Mutating a nanobody against a bacterial aldolase

The target is 2-dehydro-3-deoxy-6-phosphogalactonate aldolase from Bacillota.

Target sequence: MKDFSKVTVILRGYNYDETRTVMEALVQSNIRAVEITLNTEGALEIIEKISKEYGDRVSVGAGTVKNLDDAKKAIKAGATFILTPIVVEKEVIDECKKNNVVSVVGAMSPTEVWWCYENGADIVKVFPAKSCGTSYIKDIKAPLGNIPIMAVGGVSKDNAKEFIKNGADYLGIGSSLFNKEDIVNKDIESLVKTLKELEKEIE

Starting nanobody, numbered sequentially along the chain: QVQLVESGGGLVQPGRSLRLSCAASGYLSGILSWAWYRQAPGKQRELVASINVFRRTNYADSVKGRFTISRDNGKNTVYLQMNSLKPEDTAVYYCNVNGKEYWGQGTQVTVSS

A model of the two together, with the target as the first chain:
Amino acid sequence: MKDFSKVTVILRGYNYDETRTVMEALVQSNIRAVEITLNTEGALEIIEKISKEYGDRVSVGAGTVKNLDDAKKAIKAGATFILTPIVVEKEVIDECKKNNVVSVVGAMSPTEVWWCYENGADIVKVFPAKSCGTSYIKDIKAPLGNIPIMAVGGVSKDNAKEFIKNGADYLGIGSSLFNKEDIVNKDIESLVKTLKELEKEIE
Amino acid sequence: QVQLVESGGGLVQPGRSLRLSCAASGYLSGILSWAWYRQAPGKQRELVASINVFRRTNYADSVKGRFTISRDNGKNTVYLQMNSLKPEDTAVYYCNVNGKEYWGQGTQVTVSS
């Protein structure tokens, strides 16, 4: 049994074939979480197909979940975790718990982080993390304690290690991690190499 | 192919205790949460308790203070300690991982005088 991946790869605007290409690389790595953003065309269908094909090997989640309706649709499509860009209503967190789906709830200020944690969010997403700076999460955790935090927004290979050093438990990294041509040309070997380089950087 | 095997159910008198176990086998990656659900005859399956990898727990209001969910560290096993059992706890109990559609046969708990 393997715990949740340190890194979640965020795919915005990728079609099924492109998403599947990324999945073929993820299964050859230790990076085993993908978020498909709901503002992606056909997102729910993509989540459903990818979850059926890869869900035992990669955690398939939904991003850009803003409200209860979004959460219900994503869960029905097969998402096993959700990311929100904002502090959502408690009903969203409760819906996730009802369905044994993990909630990664967006927050920025200490009050928002505490509210999310206190109201049952499994992970608090600090977003946009780069704008807050790499030491921000350490500063939040000092008075609030060991809250599970995912750093998202402007996180890259270049700053990933520093975010982890300063208290990020998880990272959300956008598809700019990859060379887009490698996805289009189905160059799985190059995608795997990129993932392995990131793994080594954050060891 | 993930397999979930529930055990530990039985017939007990009100006020007594049971401990349920769930063993998972097969390849399973990215586990964030384990849960126990129950389904009484003619009712929908409902969440009873969950525990995530950070050991945070969640309980249905009807079982708070009586049931305790736990995990065995480093093993694919989750437990439900059920104390002060009531007739309304009578159901088939199922475990679940990450909300996936992997359902075993469940284990029957019957609380009756």
């Amino acid at each position: 049994m393997k715990d949740f991946s340190k890194v979640t790869v965020i795919l915005r605007g990728y079609n099924y074939d492109e998403t599947r290409t990324v999945m073929e690389a993820l299964v050859q790595s230790n990076i085993r979480a993908v978020e498909i953003t709901l503002n992606t065309e056909g997102a729910l269908e993509i989540i459903e197909k990818i979850s059926k094909e890869y869900g035992d090997r990669v955690s398939v989640g939904a991003g850009t979940v803003k409200n209860l309706d979004d959460a219900k649709k994503a869960i029905k499509a097969g998402a096993t975790f959700i990311l929100t860009p904002i502090v959502v209503e408690k009903e969203v967190i409760d819906e996730c718990k009802k369905n044994n789906v993990v909630s990664v709830v967006g927050a920025m200020s200490p009050t928002e982080v505490w509210w999310c944690y206190e109201n049952g969010a499994d992970i608090v997403k600090v977003f946009p993390a780069k704008s807050c700076g790499t030491s921000y999460i350490k500063d939040i955790k000092a008075p609030l304690g060991n809250i599970p935090i995912m750093a998202v927004g402007g996180v890259s290979k270049d700053n990933a290690k520093e975010f982890i050093k300063n208290g990020a438990d998880y990272l959300g990294i956008g598809s700019s991690l990859f060379n887009k041509e490698d996805i289009v040309n189905k160059d799985i070997e190059s995608l795997v190499k990129t993932l392995k380089e990131l793994e080594k950087e954050i060891e | 192919q993930v397999q979930l095997v529930e055990s530990g159910g039985g017939l007990v008198q009100p006020g007594r205790s049971l401990r349920l176990s769930c063993a998972a086998s097969g390849y399973l990656s990215g586990i964030l949460s384990w849960a126990w659900y129950r389904q009484a005859p003619g009712k929908q399956r409902e969440l009873v308790a969950s525990i995530n990898v950070f050991r945070r727990t969640n309980y249905a209001d009807s079982v708070k203070g009586r049931f305790t969910i736990s995990r065995d560290n480093g093993k694919n096993t989750v437990y439900l300690q059920m104390n002060s059992l009531k007739p309304e706890d009578t159901a088939v109990y199922y475990c679940n991982v990450n909300g996936k559609e992997y359902w075993g046969q469940g284990t029957q708990v019957t609380v009756s005088s």

All structures and outcomes described here are a model's predictions and have not been verified by experiment.

Q: What happens when the nanobody takes S29G in CDR1 and N52D in CDR2?

A: The variant ranks far lower than the template, the best design so far, which here is the starting nanobody. S29 hydrogen-bonds to the backbone of target R57, and N52 to target D122, but the variant cannot be placed reliably. Glycine removes a hydroxyl and aspartate would bring like charges together, so either mutation could be responsible.

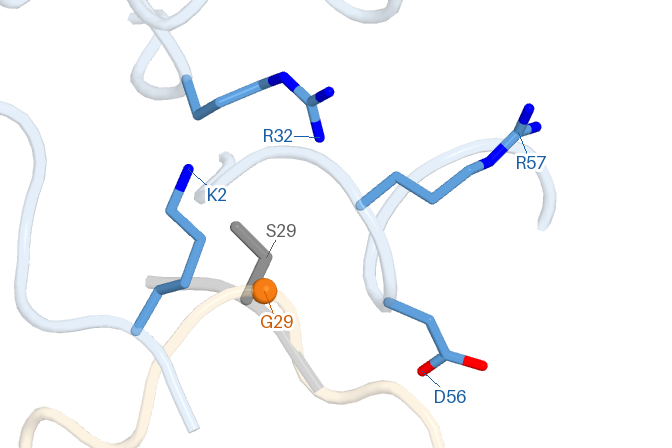
S29G near target K2, R32, D56 and R57, with the variant laid onto the earlier pose (old side chain gray, new one orange, target residues blue). These views use one predicted model apiece and draw its polar contacts as dashes; a bond that most other predictions lack is treated as absent in the text.

Q: What does N58I do in CDR2?

A: By the model, it makes the nanobody less likely to bind. Isoleucine rests against target K97, as asparagine does. Elsewhere, binder R56 gains a salt bridge to target D122, but binder S33, A35 and Y37 lose contacts with target N100 and K98. The branched, nonpolar side chain may unsettle this polar patch.

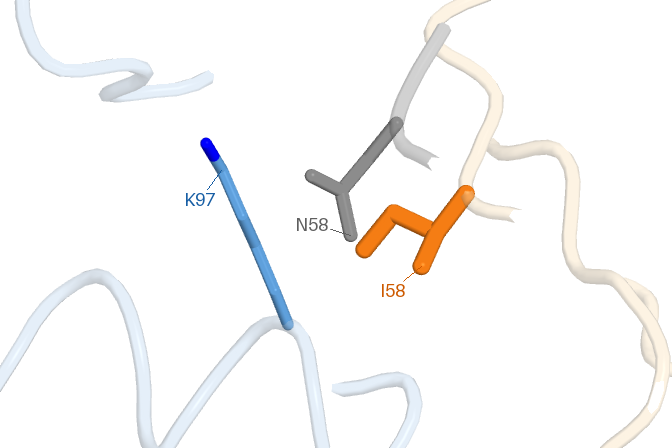
N58I beside target K97.

Q: How do L32V in CDR1 and E101R in CDR3 fare together?

A: The pair ranks higher and becomes the template. Valine keeps leucine's hydrophobic contact with target F4 and V102 while giving up F81. E101 has no lasting partner, whereas arginine hydrogen-bonds to target S51 and lies along S51 and K52 in a helix. Binder S29 also gains a hydrogen bond to target R32, and binder G30 a backbone pairing with target D56. Arginine's reach or valine's compactness could help, but neither is tested alone.

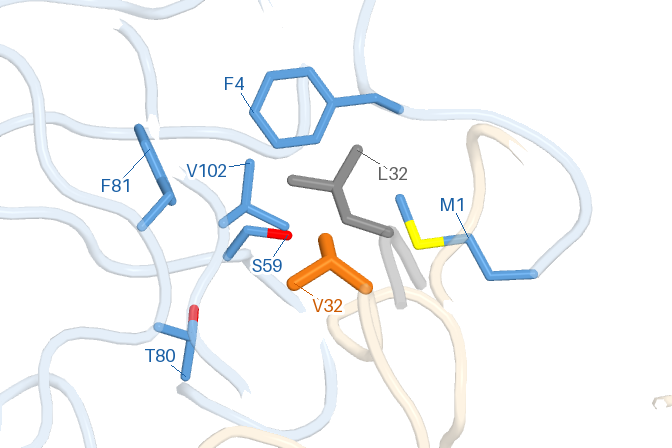
L32V among target F4, S59, T80, F81 and V102.

Q: What about V32P with A35E, both in CDR1?

A: This variant ranks far lower. The model finds no dependable pose to replace the one where V32 meets target F4 and V102 and A35 meets target N100. Proline restricts the backbone and glutamate puts a charge where a methyl group sat, and either might disrupt the fit.

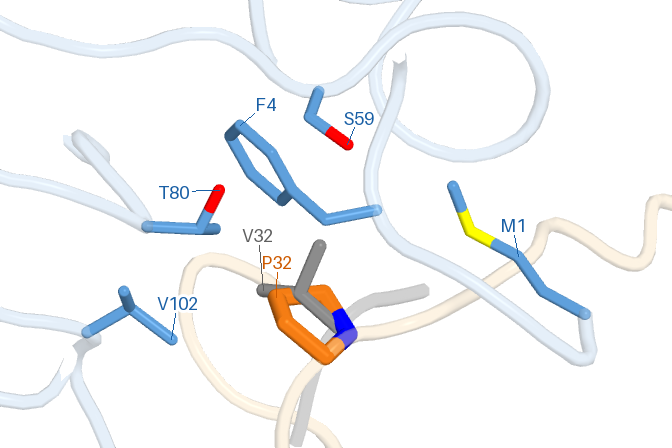
V32P near target F4, S59, T80 and V102, with the variant laid onto the earlier pose.

Q: What comes of L28I in CDR1?

A: The ranking hardly moves, and the template stays. Leucine only grazes target M1 and D56, while isoleucine pairs its backbone with that of D56. Binder V2 and R71 also gain hydrogen bonds, to target D56 and K2. These additions bring no clear predicted benefit.

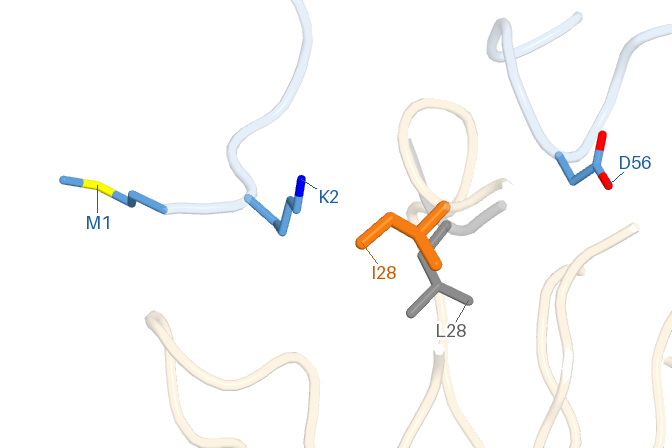
L28I near target M1, K2 and D56.

Q: How does T57E in CDR2 compare?

A: It ranks about level with the template and is not kept. Neither threonine nor glutamate makes sustained contact with the target, which probably explains why the charge is tolerated. Binder R71 newly touches target M1.

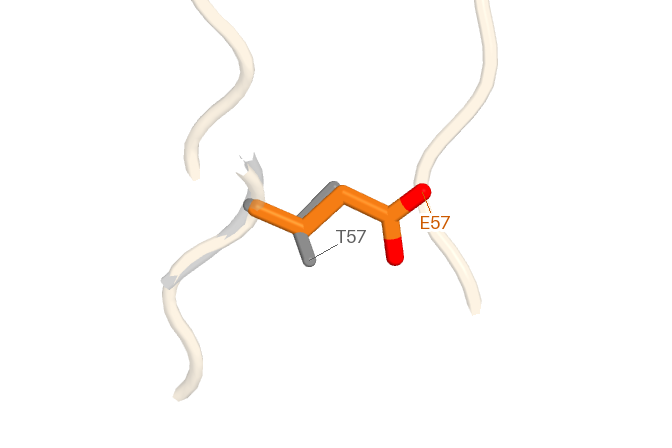
T57E, with no target residue close enough to be drawn.

Q: What if CDR1 takes Y27Q and S29P?

A: The model finds this variant far less likely to bind. Y27 lies against target D56 and R57, whereas glutamine only brushes D56. Proline touches D56 and R57 but loses serine's hydrogen bonds to them and to target R32, and neighbouring binder G30 loses its bonds to target D56 and S59. Proline has neither a hydroxyl nor a backbone NH, which fits these losses, though removing the aromatic ring may matter too.

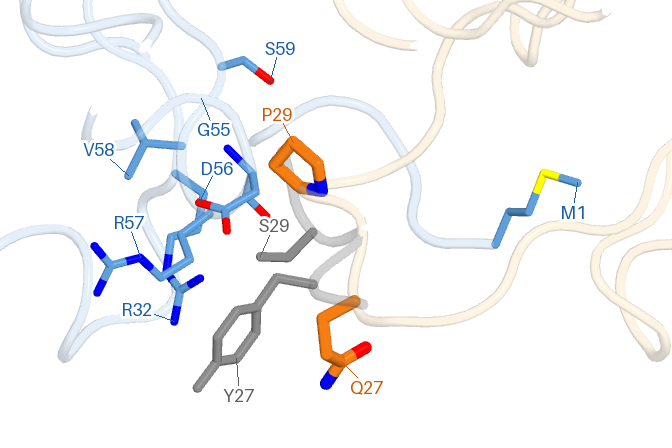
S29P and Y27Q near target R32, G55, D56, R57 and S59.

Q: What follows from R56S in CDR2 and G99L in CDR3?

A: The variant ranks lower. Serine loses arginine's hydrogen bond to the backbone of target A121. Leucine loses glycine's backbone pairing with target N100 and only skims target G55, D56 and T80. The pose shifts, with binder R55 taking up target Y117 and A121 while binder S29 lets go of target R32 and D56. Either the shorter reach at 56 or the added bulk at 99 could drive this.

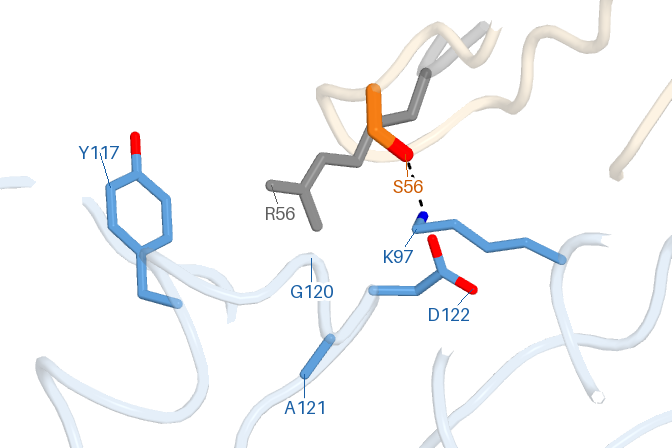
R56S near target K97, Y117, G120, A121 and D122.

Q: And L28F with I31L in CDR1?

A: Together they rank far lower. F28 settles against target D56, which leucine merely grazes, and L31 loses isoleucine's faint contact with target M1. Meanwhile binder V2, Y27 and S29 lose contacts with D56. Side chains that hardly meet the target may still shape the loop, though the effect cannot be assigned to either mutation.

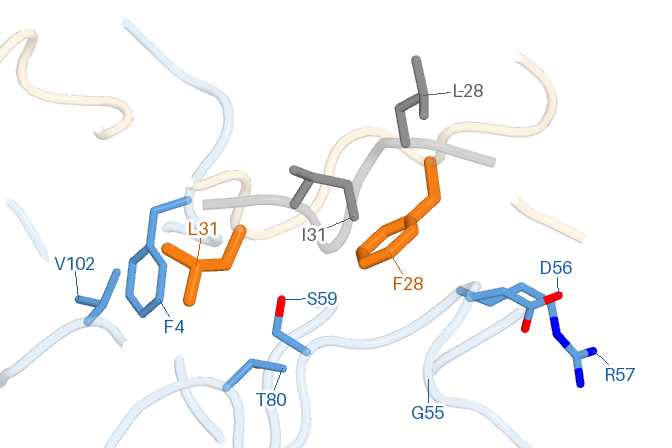
I31L and L28F near target F4, G55, D56, R57 and S59, with the old binder laid onto the new pose.

Q: What does N98G do in CDR3?

A: The variant is more likely to bind, by the model, and becomes the template, carrying L32V and E101R with it. Asparagine hydrogen-bonds to the backbone of target G55 and presses against target T80, while glycine keeps only a light touch on T80. Binder Y102 also loses a hydrogen bond to target D56. These losses do not explain the gain, although glycine might let CDR3 adopt a less strained shape.

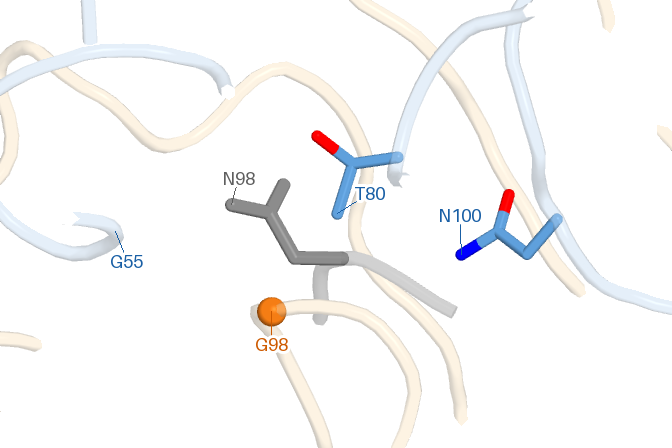
N98G near target G55, T80 and N100.

Q: How does the nanobody respond to S33Q in CDR1 and I51N in CDR2?

A: It ranks far lower. S33 hydrogen-bonds to the backbone and side chain of target N100, whereas glutamine simply leans on that residue. N51 loses isoleucine's marginal contact with N100, and binder V32 parts from target V102. Glutamine may be too long for serine's bonding geometry, but a polar replacement at 51 could also disturb the fold.

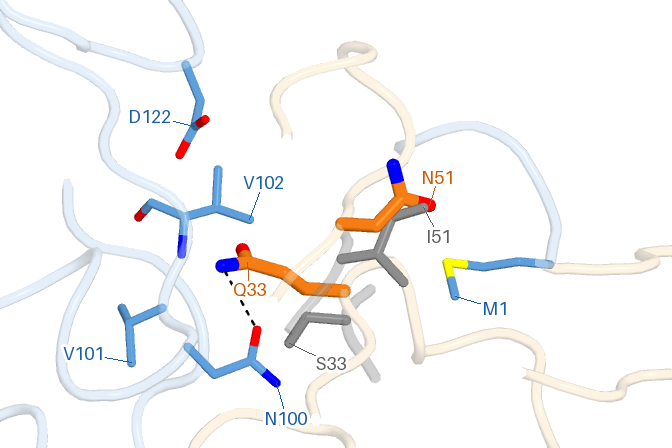
S33Q and I51N near target N100, V101, V102 and D122.

Q: What results from G30K and V32L in CDR1?

A: Binding is far less likely, by the model. G30 hydrogen-bonds through its backbone to target D56, R57 and S59, while lysine makes only glancing contact with target D3 and S59. L32 adds target T80 and F81 to valine's contacts, but binder Y27 and S29 lose contacts with target R57. Lysine may leave the loop too little room, though the return to leucine could contribute.

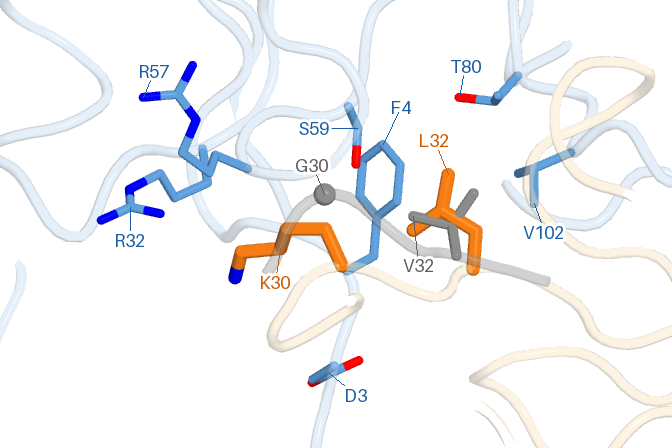
V32L and G30K among target D3, F4, R32, S59, T80 and V102.

Q: What is the effect of N52R in CDR2?

A: The rank is essentially unchanged, so N52 stays. Arginine turns the hydrogen bond with target D122 into a salt bridge, hydrogen-bonds to target N100 and V101, and touches target K97. Next door, binder V53 trades target D3 and F4 for V102, D122 and I123, and binder S33 loses some contact with N100. A positive charge appears to suit D122, but the rearrangement may cancel any advantage.

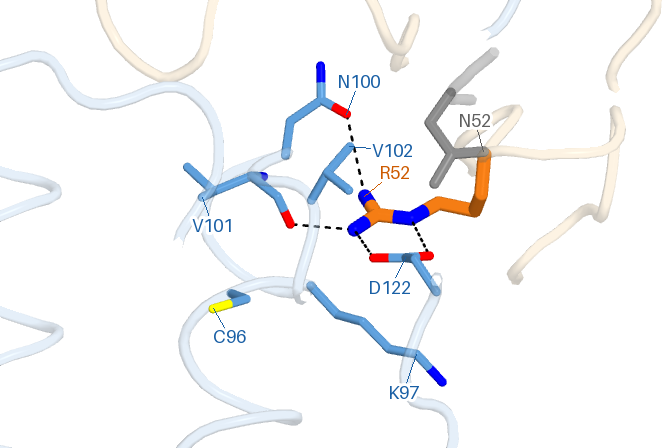
N52R near target K97, N100, V101 and D122.

Q: What about S33H in CDR1?

A: This variant ranks lower. Histidine keeps contact with target N100 and the hydrogen bond to its backbone, but loses the bond to its side chain. Binder Y37 and S50 gain hydrogen bonds to N100, while binder R101 loosens its contact with target S51. Taken with the glutamine variant, this suggests that a small hydroxyl fits here better than a larger polar group.

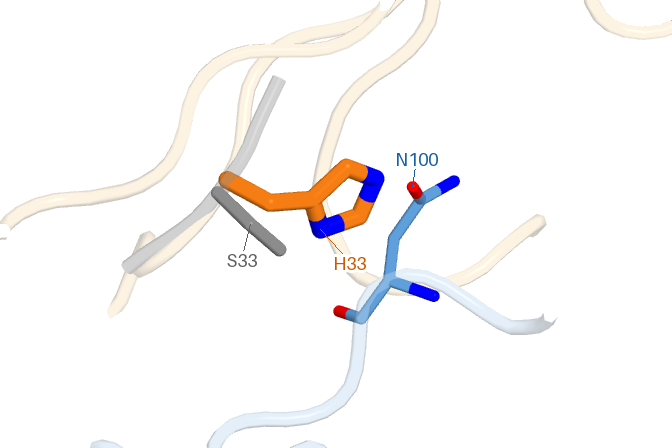
S33H beside target N100.

Q: How does L28I fare in CDR1 now that the template has G98?

A: It ranks about the same as the template and is not adopted. Leucine grazes target D56, and isoleucine grazes both D56 and target M1. Binder V2 and I31 add contacts with D56. The position seems to accept either isomer.

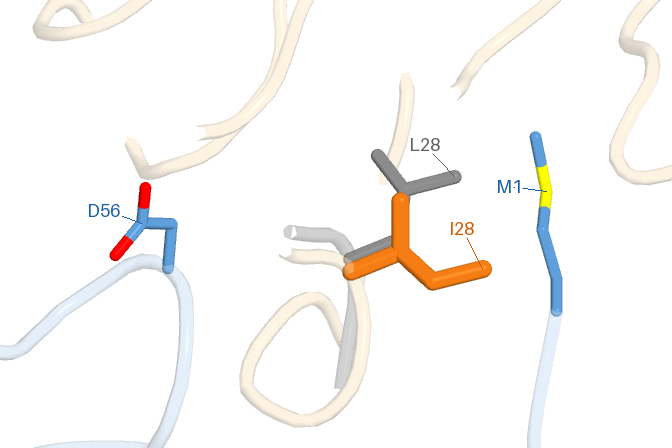
L28I near target M1 and D56.

Q: What does V32I do in CDR1?

A: By the model, the variant is about as likely to bind as the template, which keeps valine. Isoleucine retains target F4 and V102 and extends to target S59, T80 and F81. There seems to be room for the extra carbon, but little reward for it.

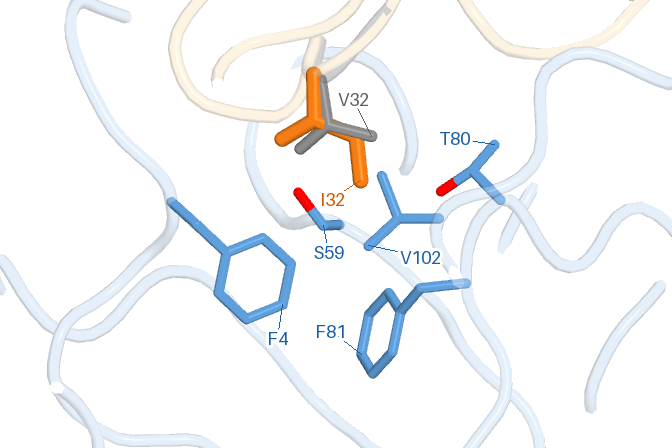
V32I among target F4, S59, T80, F81 and V102.

The best design overall carries L32V, N98G and E101R. It ranks far higher than the starting nanobody, and its interface is predicted with confidence.

Final sequence: QVQLVESGGGLVQPGRSLRLSCAASGYLSGIVSWAWYRQAPGKQRELVASINVFRRTNYADSVKGRFTISRDNGKNTVYLQMNSLKPEDTAVYYCNVGGKRYWGQGTQVTVSS

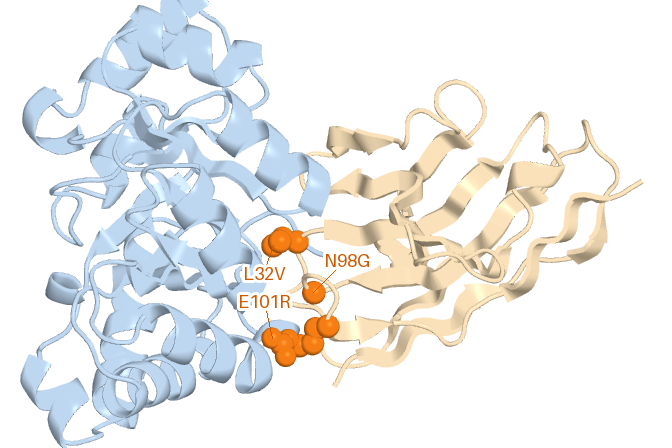
The whole final complex, with the target pale blue, the binder pale orange and the side chains that differ from the start as orange spheres.

Q: What does this target want from a binder?

A: The predictions favor a CDR1 that lies close along target D56, R57 and S59, with an aromatic Y27, a hydrogen-bonding S29 and a glycine at 30. At binder position 32 they favor valine or isoleucine against target F4 and V102, and at 33 a small serine that bonds to target N100.

In CDR2, the modelled interface puts hydrophobic V53 and F54 against target F4, with F54 also covering target V102, I123 and Y170. Target D122 takes hydrogen-bond donors or positive charges, with asparagine or arginine at binder 52 and arginine at 56. Beside target K97, asparagine at binder 58 is preferred to isoleucine. In CDR3, the predictions favor glycine at 98 and, with the credit shared with V32, an arginine at 101 that reaches target S51 and K52.

The clearest substitutions to avoid are histidine at binder 33 and isoleucine at 58. Prolines in CDR1, glycine at 29, bulk at 28, 30 or 99, acidic residues at 35 or 52 and a short side chain at 56 are also suspect, though each appears only in a lower-ranking pair. Extra contacts alone are a poor guide: several variants add them without ranking higher, while N98G gives some up and is predicted to be more likely to bind.